The target is bacterial SsrA-binding protein: MVRLNMAHYAENRKARFDYEILEKYESGIELLGSEVKSVRGGQMSLEGAFVIVRGGECFLINANVPAYQPKNAPKDYDPLRNRKLLLTKKEIAELAGSEKNKSLTIVPISVYNKGRKIKVEIALVKGKKKRDKRETIKKRETDREIRREIKER

The starting design is a 67-residue minibinder: DDDDDDEDSKENIRIFAHFIKILEHGDAPPPDVRKLAAKSGLSPKWKRRMQKFIDWFEELDKKEAAQ

Nothing here is measured in a lab; the structures and the effect of each replacement are a model's predictions.

The first trial changes binder histidine 18 to proline and isoleucine 20 to leucine, both in helix 1. It ranks worse than the starting design, which remains our baseline, the best design so far. His18 has no steady partner, while Ile20 rests against target Phe50. The variant cannot be placed reliably, perhaps because proline, lacking a backbone amide hydrogen, disrupts the helix.

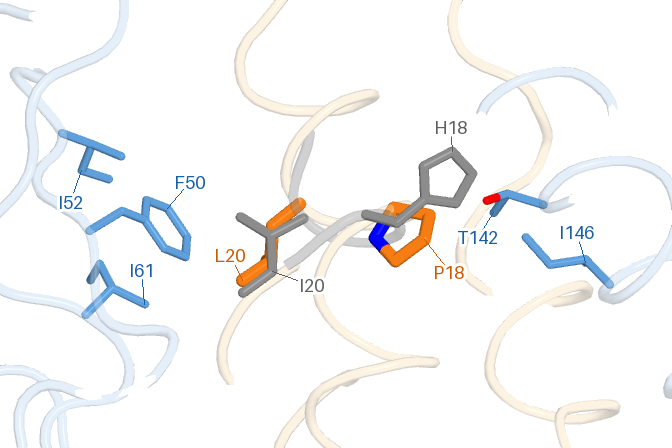
Histidine 18 to proline and isoleucine 20 to leucine, with old side chains gray, new ones orange, and target residues including Phe50 and Ile146 blue. These views use one predicted model apiece and draw its polar contacts as dashes; the text counts only contacts that most of the models share.

Next come binder glutamate 24 to phenylalanine in helix 1 and, in helix 3, tryptophan 56 to tyrosine, phenylalanine 57 to tryptophan and glutamate 64 to leucine. Predicted affinity falls. In the baseline, Glu24, Trp56 and Phe57 converge on target Ile52, and Glu64 meets target Gly55. Reshaping that cluster may spoil its fit, though the new arrangement is uncertain.

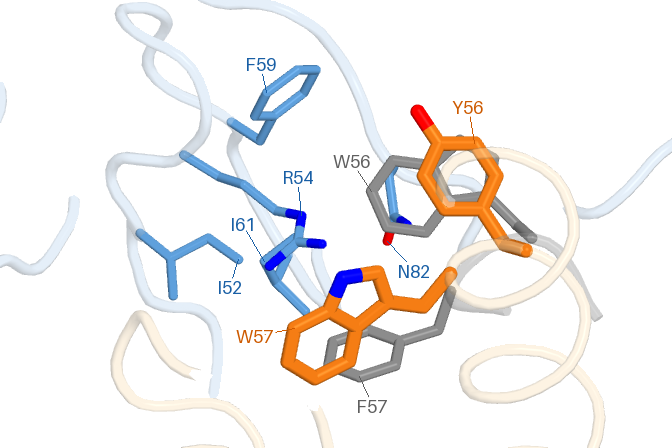
Tryptophan 56 to tyrosine and phenylalanine 57 to tryptophan, near target Ile52, Arg54 and Phe59.

The third trial, binder tryptophan 46 to arginine in helix 3, is computed to be unfavorable. Trp46 only grazes target Asn62, and the variant has no dependable placement, so contacts explain little. The large ring may support the binder's own fold.

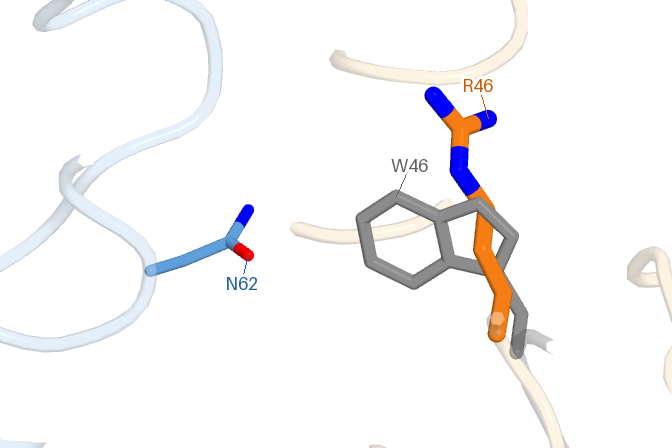
Tryptophan 46 to arginine, beside target Asn62.

Further along that helix, phenylalanine 53 to alanine with phenylalanine 57 to methionine scores below the baseline. Both rings cover target strands, Phe53 at Ile61 and Phe57 at Ile52 and Arg54. No clear binding mode emerges, but a methyl group and a flexible chain probably cover this surface less well.

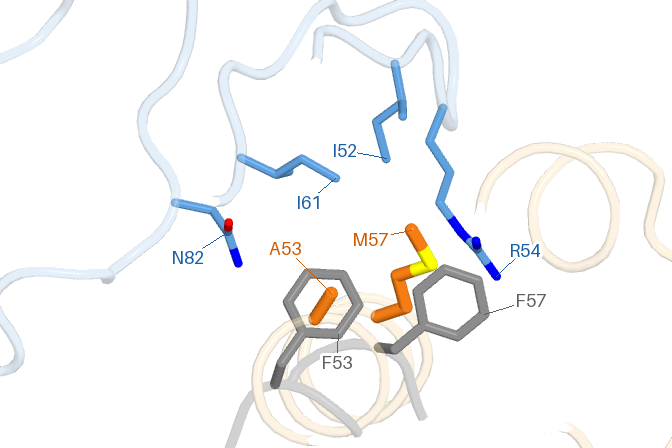
Phenylalanine 53 to alanine and phenylalanine 57 to methionine, with target Ile52, Arg54 and Ile61.

The fifth trial makes one binder replacement, isoleucine 20 to leucine. Predicted affinity rises, and this becomes the baseline. Leu20 keeps target Phe50 and also reaches Ile52, while the binder shifts and its Lys21 loses a hydrogen bond to target Thr105. Leucine branches farther from the backbone, which may suit this hydrophobic patch. The result also points to proline as the first trial's liability.

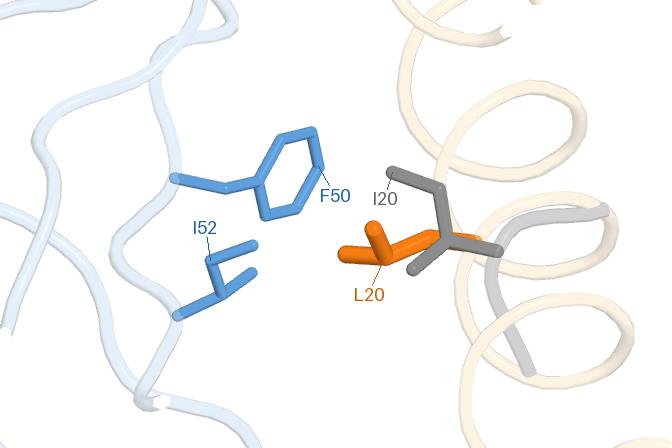
Isoleucine 20 to leucine at target Phe50 and Ile52, with the old binder laid onto the new pose.

On this baseline come histidine 18 to methionine and leucine 20 to tyrosine, plus aspartate 32 to glutamate and leucine 36 to glutamine in helix 2. The set ranks far worse. Beforehand, binder His18 brushes target Ile146, Asp32 has no regular partner, and Leu36 leans on target Glu149. Tyrosine may be too bulky or polar for the patch leucine occupies, but without a trustworthy complex the blame stays unassigned.

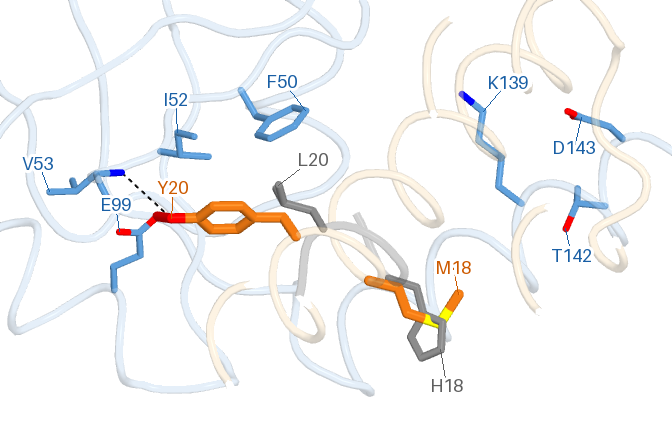
Leucine 20 to tyrosine and histidine 18 to methionine, near target Phe50, Ile52 and Asp143.

Binder glutamate 11 to tryptophan, in helix 1, is predicted to destabilize the complex greatly. Glu11 lies against target Lys138 and forms a salt bridge with it. A neutral ring cannot supply that charge pairing, which may be why the variant finds no settled position.

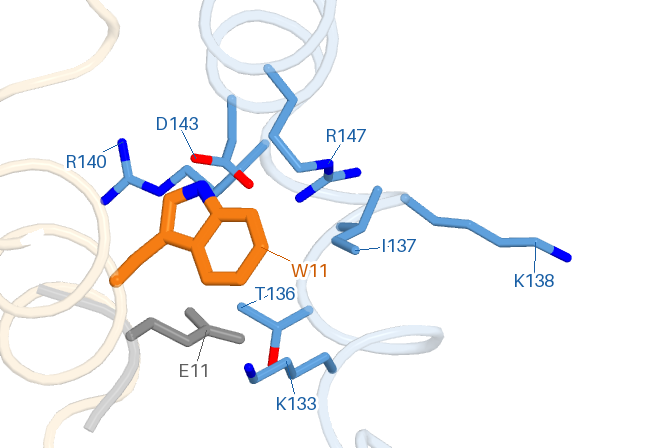
Glutamate 11 to tryptophan, among target residues including Lys138 and Arg140.

The eighth trial combines binder glutamate 11 to serine, arginine 14 to isoleucine, histidine 25 to glutamine and phenylalanine 53 to tryptophan. It scores below the baseline. The binder docks differently: Ser11 skims target Asn82, and Ile14, replacing an unengaged arginine, takes target Phe50 and Ile52. Position 25 trades packing against target Lys100 and Lys102 for a hydrogen bond to the Lys102 backbone and contact with Ser103. Position 53 leaves target Ile52 and Ile61 for Arg140. The new contacts apparently do not repay those lost.

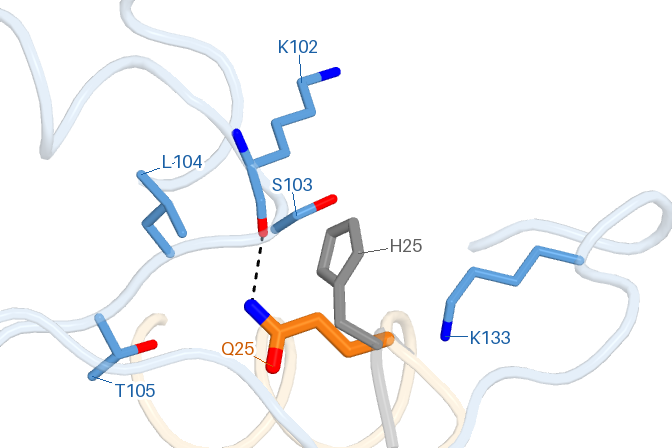
Histidine 25 to glutamine near target Lys102 and Ser103, with the old binder laid onto the new pose.

Now take binder lysine 10 to methionine, glutamate 11 to isoleucine, lysine 21 to arginine and leucine 60 to methionine. Predicted affinity falls sharply. In the baseline, Lys10 has no lasting contact, Lys21 hydrogen-bonds to the backbone of target Leu104, and Leu60 sits on target Arg54 and Phe59. The new geometry is unresolved, though losing Glu11's charge is again a plausible contributor.

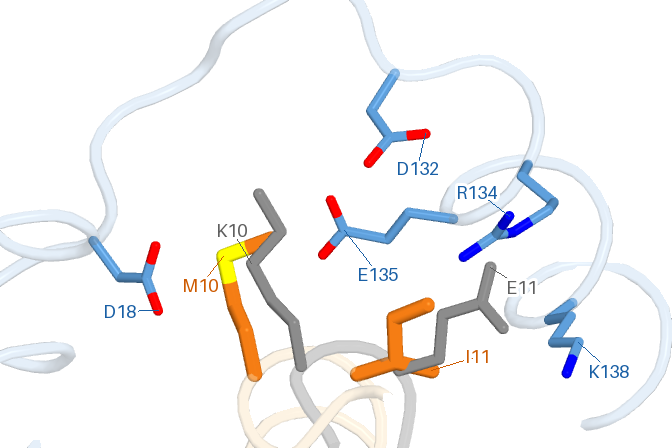
Lysine 10 to methionine and glutamate 11 to isoleucine near target Asp18 and Lys138, with the variant laid onto the earlier pose.

The tenth trial changes binder phenylalanine 16 to tryptophan, lysine 21 to glutamate, tryptophan 46 to histidine and leucine 60 to aspartate. It is computed to be strongly unfavorable. Phe16 normally meets target Phe50 and Asn62, while Trp46 is peripheral. With no reliable structure, we can only suspect the charges: Glu21 cannot donate lysine's hydrogen bond, and Asp60 is a poor match for target Phe59.

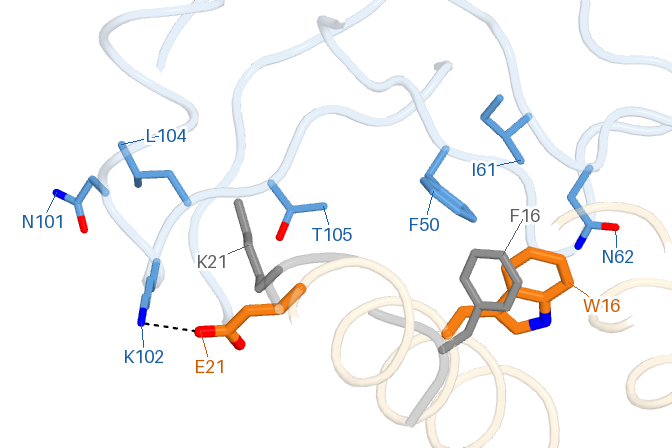
Phenylalanine 16 to tryptophan and lysine 21 to glutamate, with target Phe50, Asn62 and Leu104.

Next are binder histidine 18 to arginine and, in the loop after helix 1, aspartate 27 to glutamate. The pair ranks far better and becomes the baseline. Where His18 only brushes target Ile146, Arg18 forms a salt bridge with target Asp143. Asp27 has no steady contact in the preceding baseline, but Glu27 pairs with target Lys102. Elsewhere, binder Lys39 gains a bridge to target Glu149, and Phe57 leaves target Ile52. Longer side chains probably bring opposite charges within reach, although neither replacement is tested alone.

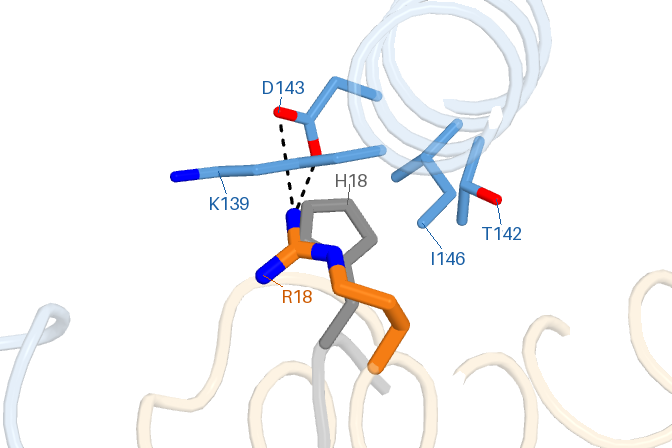
Histidine 18 to arginine, near target Asp143 and Ile146.

With binder arginine 49 to phenylalanine, in helix 3, predicted affinity falls steeply. Arg49 rests on target Leu80, which a ring might seem to suit, yet the variant cannot be positioned with confidence. The contacts do not explain this loss.

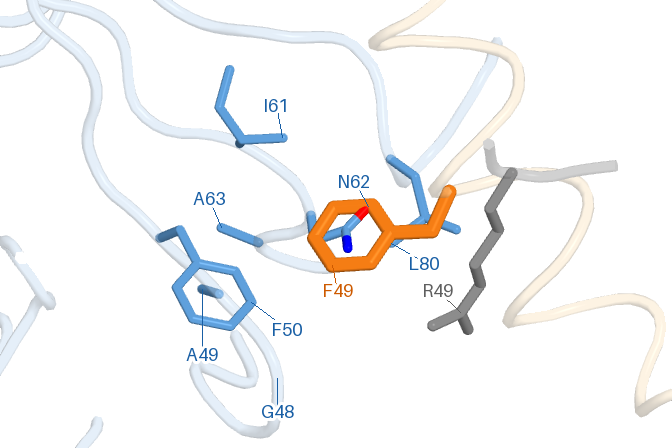
Arginine 49 to phenylalanine near target Asn62 and Leu80, with the variant laid onto the earlier pose.

The thirteenth trial, binder tryptophan 56 to phenylalanine, scores far below the baseline. Trp56 spans target Ile52, Phe59, Ile61 and Asn82. The variant's contacts are uncertain, but a single ring probably cannot cover as much as tryptophan's fused pair.

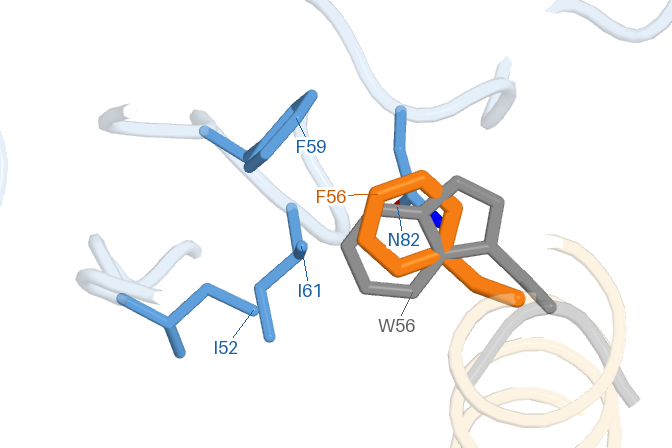
Tryptophan 56 to phenylalanine, with target Ile52, Phe59, Ile61 and Asn82.

Binder serine 9 to leucine in helix 1, with leucine 36 to methionine in helix 2, ranks about the same, so the baseline stands. Leu9 touches target Glu47, where serine has no steady contact, and Met36 keeps target Glu149 while adding Ile150. Binder Arg14 loses a salt bridge to target Glu135, perhaps offsetting the extra packing.

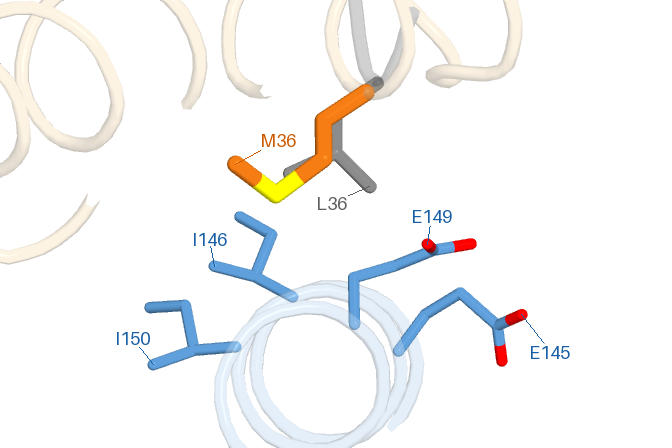
Leucine 36 to methionine, beside target Glu149 and Ile150.

The fifteenth trial repeats serine 9 to leucine and leucine 36 to methionine, adding binder alanine 17 to glycine and aspartate 32 to arginine. This is predicted to stabilize the complex, and all four enter the baseline. Leu9 and Met36 again meet target Glu47 and Glu149. Gly17 gives up most of alanine's contact with target Phe50, while position 32 goes from grazing target Arg153 to grazing Glu149. Binder Arg14 switches its bridge from target Glu135 to Asp143 and nears the like-charged target Lys139, which binder Glu11 now touches. The added pair seems to matter in this combination, possibly by letting the helices resettle, since its own contacts are faint.

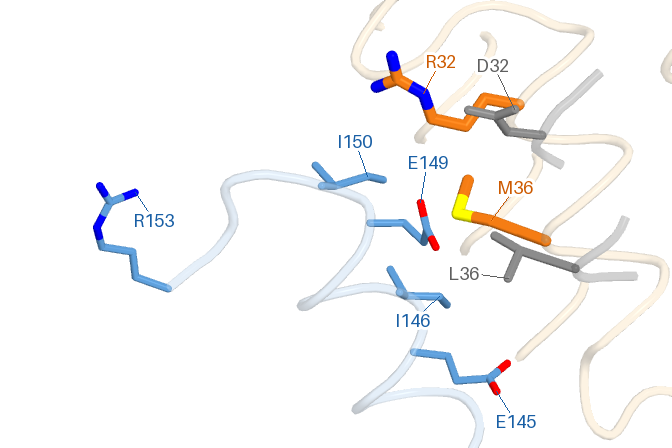
Leucine 36 to methionine and aspartate 32 to arginine, near target Glu149 and Arg153.

Then come binder arginine 49 to asparagine and lysine 52 to arginine, in helix 3. They rank far worse, leaving the baseline unchanged. Arg49 lies along target Leu80, and Lys52 forms a salt bridge with target Asp78. The variant's placement is unclear, but asparagine may be too short, and arginine may keep lysine's charge without its fit.

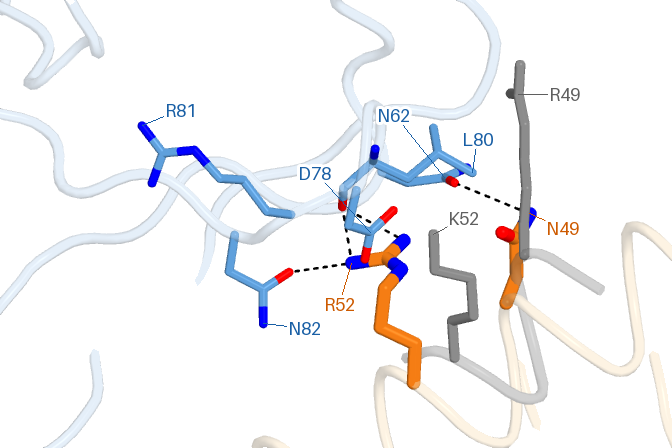
Arginine 49 to asparagine and lysine 52 to arginine, with target Asp78 and Leu80.

The best design overall comes from the fifteenth trial and ranks far better than the start, with a confidently predicted interface: DDDDDDEDLKENIRIFGRFLKILEHGEAPPPRVRKMAAKSGLSPKWKRRMQKFIDWFEELDKKEAAQ

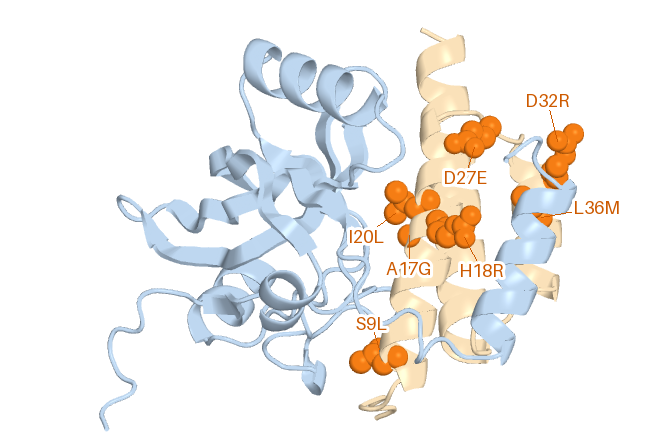
The final complex, with the target pale blue, the binder pale orange, and side chains that differ from the start as orange spheres.

So what does this target want? The predictions favor a closely fitted hydrophobic face over its strand residues Phe50, Ile52, Phe59 and Ile61. The binder supplies Phe16, Leu20, Phe53, Trp56 and Leu60, with Phe57 alongside on target Arg54. The clearest preferences are leucine over isoleucine at 20 and tryptophan over phenylalanine at 56.

Around that face, they favor complementary charges with enough reach, notably binder Arg18 and Glu27, introduced together, opposite target Asp143 and Lys102. Binder Lys52 and Asp61 likewise pair with target Asp78 and Arg54, and Lys21 donates a hydrogen bond to the target's backbone. Binder Leu9, Gly17, Arg32 and Met36 are supported only as a group.

The predictions argue against proline within helix 1, against shrinking the central aromatic side chains, and against swapping binder Glu11 or Arg49 for a ring. They also favor keeping Trp46, however little of the target it touches.